# Minibinder mutations against a CdiI immunity protein domain

The target was a CdiI immunity protein domain-containing protein from an Acetobacteraceae bacterium, possibly a single domain of it: MKRPPNWFDLVKEIIKDFSDLDHQKRSFYGDEFFASSAAEMCAFALDDYTVDEWLETYYDKLPPRLRDDMTEFVEQAMELPGDSAYDTIEDCLYSPEWVKIRALATSLTEQLEHLPDPKES

The starting design was a 90-residue minibinder: MIDISIEELSRDSGGKVSESEIIRLFREQWRKFKEFLERHGIEAEMIITEEGHIRLYGSYEVFRNFFHIILSSLSDEKRKAIRWILLSKL

In the starting complex, binder helix 2 lay against the target loop carrying D31, F33 and F34. Helix 3 crossed a surface combining acidic target residues (E13, D17, D48) with aromatic ones (F44, Y49). Helix 4 met target E40, the stretch from D47 to T50 and the target's N-terminus.

None of these binders was made or assayed, and all structures and binding effects are computed predictions. Each candidate was built from the best design so far and compared with it, with all mutations made in the binder.

## F36M/L90H

Binder F36, in helix 2, rested against target D31 and F34, while the binder's C-terminal L90 touched target L10. Changing both was predicted to impair binding severely, and the starting design was retained.

M36 lay against target E32 and F33, and H90 only grazed target N6 and L10. Binder R39 also lost its salt bridge to target D31. Either the rearranged loop contacts or the poorer hydrophobic contact at the terminus could have been responsible.

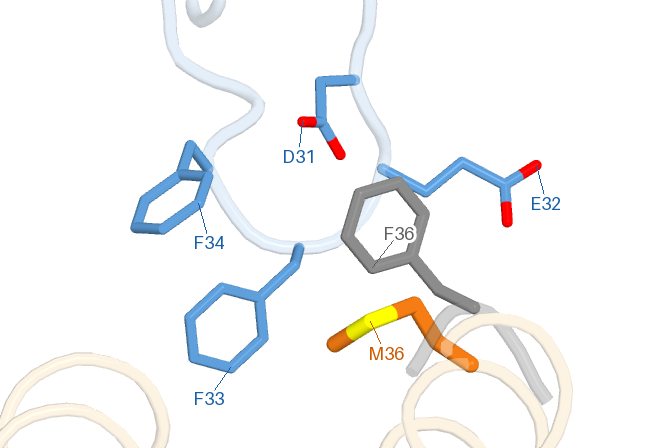
F36M beside target D31, E32, F33 and F34, with the old side chain in gray, the new one in orange and target residues in blue. Throughout, dashed lines are the polar contacts of just the one model drawn; only those that persist from model to model count as bonds in the text.

## Y60N/W84R

In helix 3, binder Y60 contacted target E13. In helix 4, W84 nestled among target M1, R3, P4 and T50 and hydrogen-bonded to the target D48 backbone. The pair was predicted to impair binding greatly and was dropped.

N60 made no lasting contact, and R84 reached only target M1 and the K2 backbone. Arginine probably replaced the broad indole surface poorly, though its effect was not isolated.

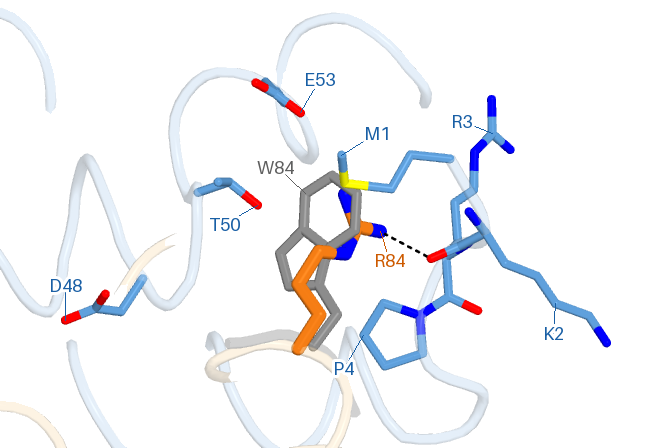
W84R with target M1, K2, R3, P4, D48 and T50.

## R64I/S88D

Binder R64, in helix 3, formed a salt bridge with target D17 and a hydrogen bond with target Y49. S88, in helix 4, sat against target P4. These mutations were predicted to impair binding sharply, and neither was kept.

The binder could not be placed reliably, leaving its new contacts unknown. Isoleucine cannot make arginine's polar interactions, a plausible cause, although an added aspartate near an acidic target may also have hurt.

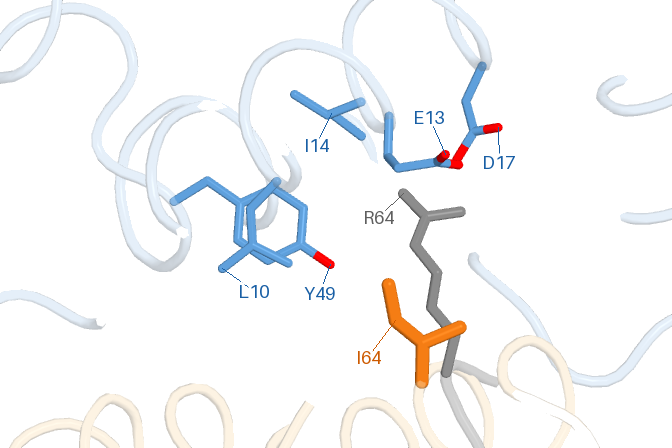
R64I with target L10, E13, I14, D17 and Y49.

## L87F

Binder L87, in helix 4, lay against target D48 and Y49, with its backbone hydrogen-bonded to target N6. Phenylalanine here was predicted to impair binding markedly, so leucine stayed.

F87 kept those contacts and added target L10. However, binder W84 lost its hydrogen bond to the target D48 backbone, and binder R39 and R79 lost their salt bridges to target D31 and E40, respectively. The larger ring may have fitted only by shifting the binder.

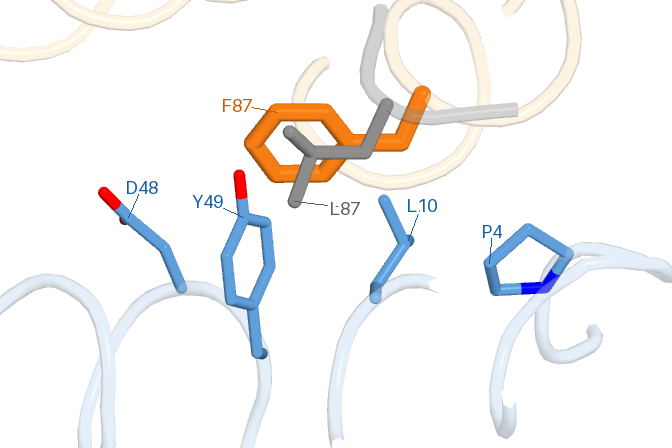
L87F among target P4, L10, D48 and Y49.

## F36Y

This mutation added a hydroxyl to binder F36, the ring lying against target D31 and F34. It was predicted to improve binding, and the candidate became the best design so far.

Y36 hydrogen-bonded to target D31 and lay along target D31, E32 and F33. Binder L37 and V62 now met target F33, while binder R39 switched its salt bridge from target D31 to E32. Binder K32 and F33 lost their loop contacts. Tyrosine probably suited this loop by offering a donor to a carboxylate while preserving an aromatic face.

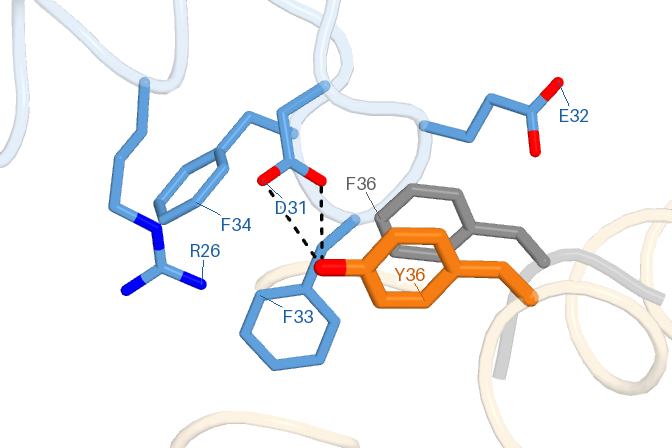
F36Y with target R26, D31, E32, F33 and F34.

## V62M/L90F

Binder V62, in helix 3, touched target F33, and binder L90 touched target L10. Enlarging both was predicted to impair binding heavily, leaving the F36Y design in place.

M62 had no persistent partner on the target, and F90 merely brushed target N6, L10 and Y49. Binder Y36 also lost contact with target E32. Shape may have mattered more than hydrophobic bulk at one or both positions.

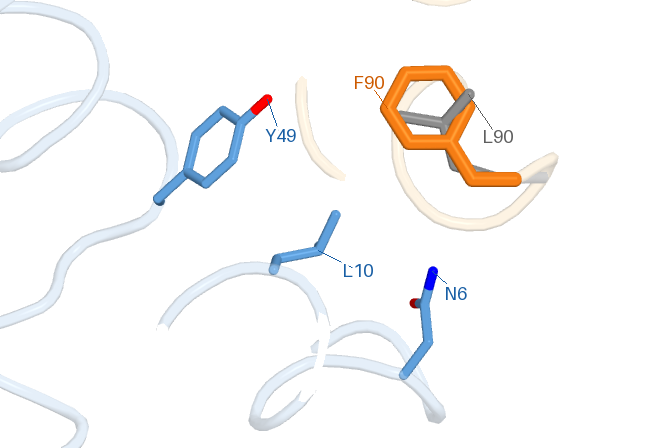
L90F near target N6, L10 and Y49.

## R83S

Binder R83, in helix 4, donated a hydrogen bond to the backbone of target D47. Serine was predicted to improve binding, and R83S joined F36Y in the best design so far.

S83 sat against target D48, while neighboring binder W84 gained contact with target K2 and a hydrogen bond to target T50. The short side chain may have let helix 4 settle more snugly, outweighing the loss of a positive charge beside acidic residues.

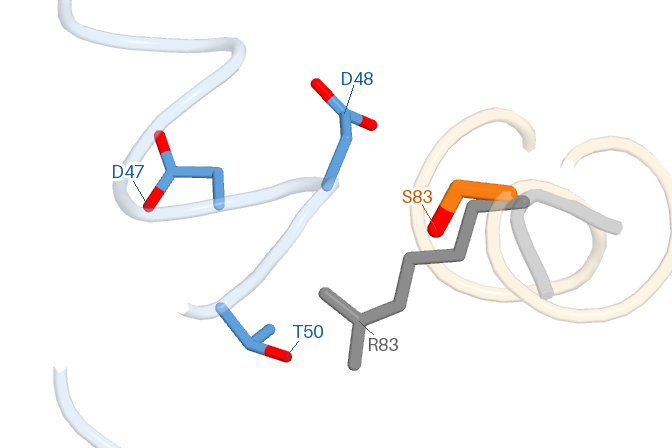
R83S beside target D47, D48 and T50.

## Y36H/L87K

Binder Y36 hydrogen-bonded to target D31 and lined the adjoining loop, while L87 now touched target L10, D48 and Y49. Together the replacements were predicted to impair binding drastically and were discarded.

No dependable bound arrangement emerged. Burying a lysine charge beside target L10 and Y49 could have been costly, but the smaller ring at binder position 36 may have contributed.

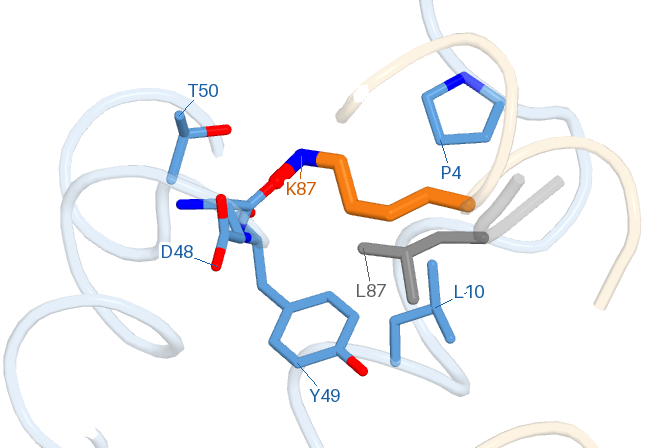
L87K with target P4, L10, D48, Y49 and T50.

## R64F/L71Y

Binder R64 lay against target E13 and bonded to target D17 and Y49. Farther along helix 3, L71 only skimmed target F44 and D48. Aromatic residues at both positions were predicted to impair binding severely and were not carried forward.

The binder's placement was too uncertain to assign contacts. Removing the charged partner of target D17 was again a likely factor, and crowding by the new tyrosine was also possible.

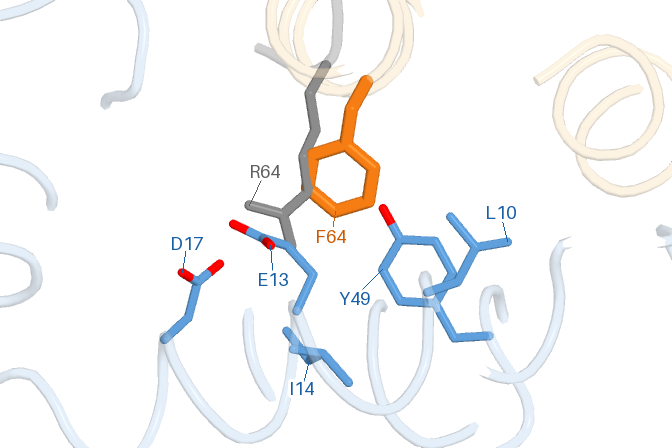
R64F with target L10, E13, I14, D17 and Y49.

## H68F

In helix 3, binder H68 rested against target F44 and Y49 and hydrogen-bonded to the latter. This single mutation was predicted to impair binding greatly, so histidine was retained.

F68 still touched both rings but could not form the hydrogen bond. Binder Y60 and R64 gained polar interactions with target E13, while binder L87 and L90 lost target L10. Histidine's bond may have helped hold the binder in register.

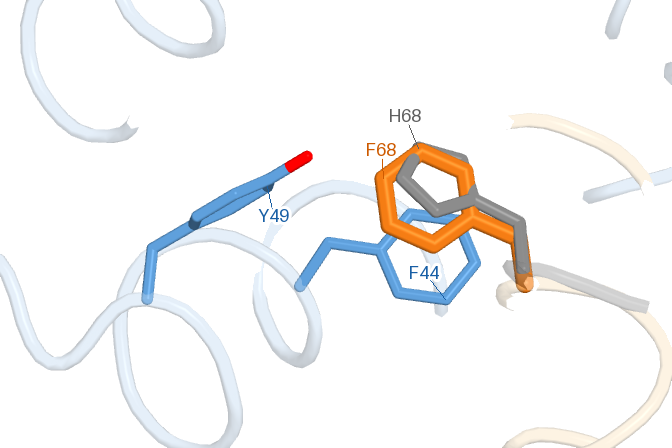
H68F against target F44 and Y49.

## L87I

Binder L87, which contacted target L10, D48 and Y49 and bonded through its backbone to target N6, was exchanged for its isomer. The exchange was predicted to impair binding sharply and was rejected.

I87 touched target P4, L10 and Y49 but lost D48 and the N6 bond. Hydrogen bonds from binder R64 to target Y49 and from binder W84 to target T50 also disappeared. Branching closer to the backbone probably spoiled the fit, and together with L87F this suggested a site selective for shape.

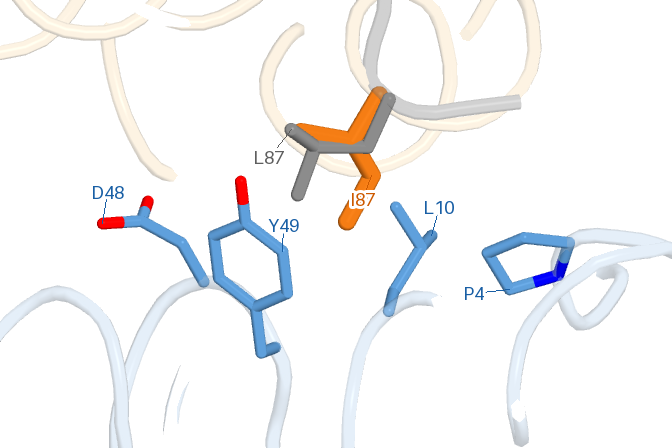
L87I among target P4, L10, D48 and Y49.

## H68L

An aliphatic side chain replaced binder H68, the neighbor of target F44 and hydrogen-bond partner of target Y49. Leucine was predicted to impair binding by a wide margin, and the best design so far was unchanged.

Like phenylalanine, L68 met both target rings without the hydrogen bond, and the binder again gained interactions with target E13 while losing target L10. The same pattern from differently shaped side chains pointed to the missing polar group as the likely cause.

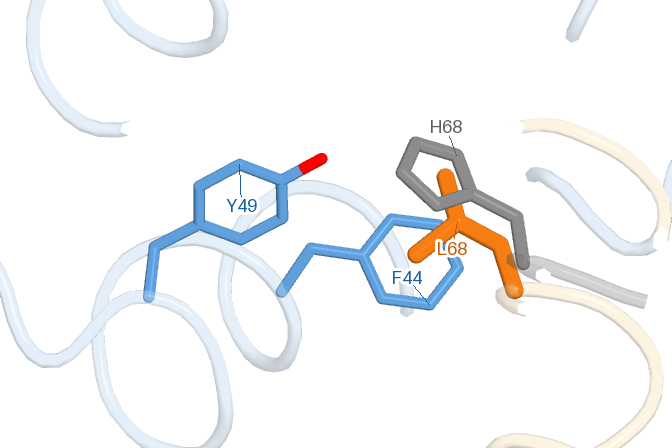
H68L against target F44 and Y49.

## R39K/K89F

Binder R39, in helix 2, formed a salt bridge with target E32, whereas K89, in helix 4, had no regular target partner. Predicted binding was essentially unchanged, and the pair was not adopted.

Neither K39 nor F89 engaged the target consistently, suggesting that the lost salt bridge had contributed little.

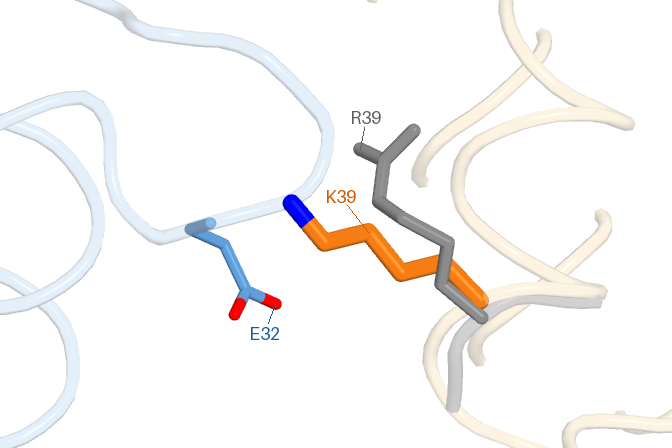
R39K with target E32.

## I69L

Binder I69, in helix 3, made only glancing contact with target E32, F33 and A35. With leucine, predicted binding stayed about the same, and isoleucine was kept.

L69 made no sustained contact. The position was probably too loosely engaged for its branching to matter.

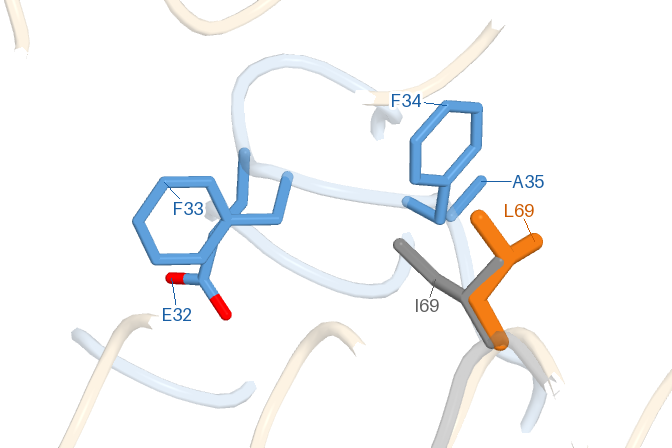
I69L near target E32, F33, F34 and A35.

## Y36I/W84M

Binder Y36 lined target D31 to F33 and hydrogen-bonded to D31. W84 covered target M1 to P4 and bonded to target T50 and the D48 backbone. Replacing both was predicted to leave binding much as it was, and the aromatic residues stayed.

The hydrogen bonds were gone, but I36 still touched target E32 and F33, and M84 fitted among target P4, W7, Y49 and T50. Binder I42 gained contact with target F33, and binder R64 gained a salt bridge to target E13. These new interactions may have offset the losses.

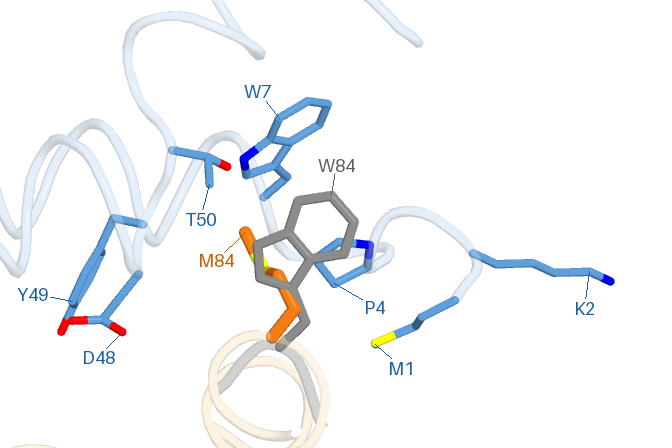
W84M with target M1, K2, P4, W7, D48, Y49 and T50.

## R64L/L90S

Binder R64 engaged target E13, D17 and Y49, and binder L90 leaned on target L10. The combination was predicted to impair binding heavily and was set aside.

The modelled complex was unreliable, as with the other hydrophobic replacements of R64. That recurrence implicated the arginine, although each replacement came with a second mutation, here one that removed a hydrophobic side chain.

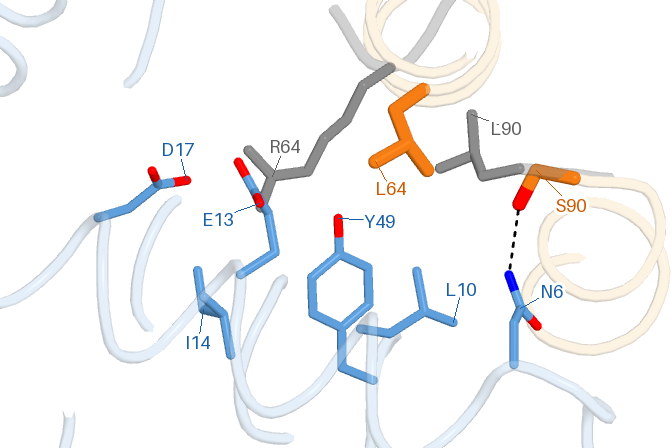
R64L/L90S with target N6, L10, E13, I14, D17 and Y49.

## E61R/R79K

Binder E61, in helix 3, touched target F33. R79, in helix 4, formed salt bridges with target E40 and D48 and lay against target F44. These changes were predicted to impair binding severely, so neither was retained.

No trustworthy binding geometry was available to explain the result. Lysine keeps the charge but may not span the carboxylates as arginine's guanidinium did, and the charge reversal at position 61 could equally have mattered.

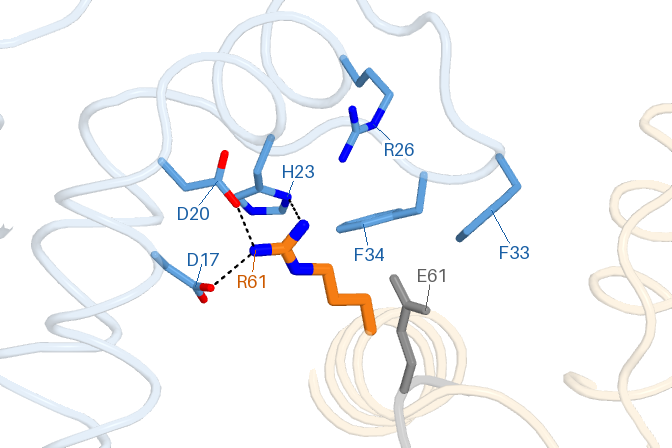
E61R with target D17, D20, H23, R26, F33 and F34.

## K32R

Binder K32, in helix 2, had no stable contact with the target in the best design so far. Arginine made no appreciable difference to predicted binding and was not taken forward.

R32 also stayed clear of the target, consistent with a conservative change outside the interface.

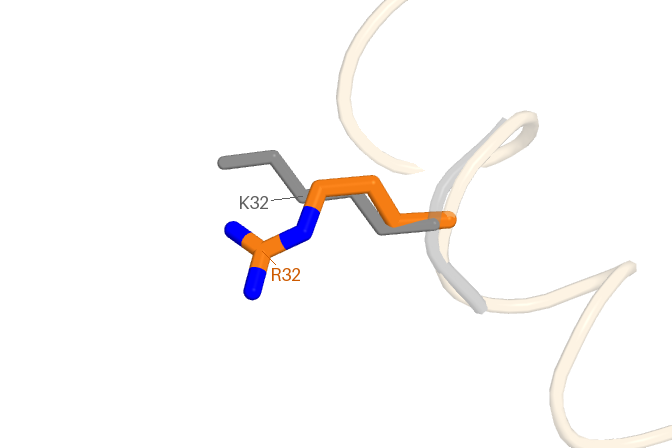
K32R, with no target residue close enough to be drawn.

## F67I/D76Y

Neither binder F67, in helix 3, nor D76, in helix 4, contacted the target consistently. Mutating them together was predicted to improve binding, and both changes were kept.

I67 remained out of contact, while Y76 lay against target D47. Binder K80 also reached target D47 and hydrogen-bonded to its backbone. Replacing a negative charge with a ring beside this acidic residue plausibly helped, but F67I could have acted indirectly through the binder's own packing.

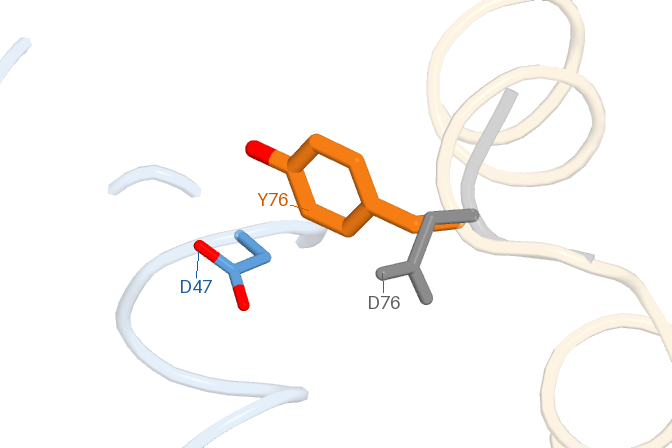
D76Y beside target D47.

## F36Y/F67I/D76Y/R83S

The best design overall combined these four mutations: MIDISIEELSRDSGGKVSESEIIRLFREQWRKFKEYLERHGIEAEMIITEEGHIRLYGSYEVFRNFIHIILSSLSYEKRKAISWILLSKL

Relative to the starting design, they were predicted to improve binding greatly, and the interface was modelled with confidence. It also included hydrogen bonds from binder Y36 to target R26, binder Y60 to target E13 and binder S72 to target E40.

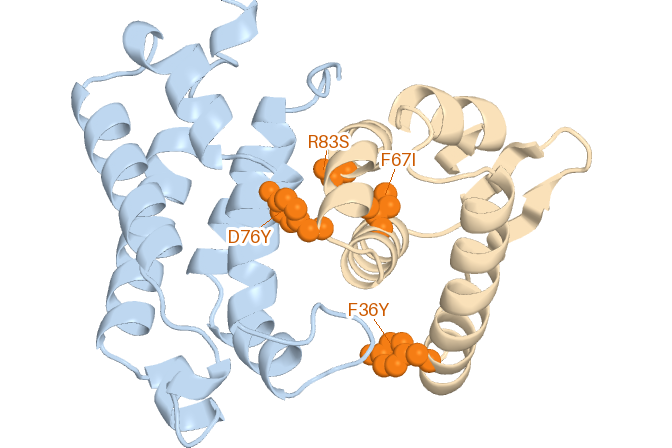
The whole final complex, with the target in pale blue, the binder in pale orange and side chains that differ from the start as orange spheres.

## What the predictions favor against this target

At the center of the site, the predictions favored side chains that combined packing with polar bonds. The clearest case was binder H68, which touched target F44 and hydrogen-bonded to target Y49. Arginine also appeared preferable at binder position 64, facing target D17 and Y49, and at 79, facing target E40 and D48, though that evidence came from paired mutations.

Along binder helix 4, the favored residues were leucine at 87, a small serine at 83 and a large, mostly nonpolar residue at 84, either tryptophan or possibly methionine. Tyrosine at 76, beside target D47, was favored in combination with isoleucine at 67. The target loop from D31 to F34 suited tyrosine at binder position 36, although isoleucine was tolerated alongside W84M. Binder positions 32, 39, 69 and 89 seemed indifferent to the changes tried.

The predictions argued against nonpolar replacements for binder H68 and probably R64, and against a bulkier or differently branched residue at 87. More tentatively, they also disfavored placing a charge at 84 or replacing the terminal L90 that covered target L10.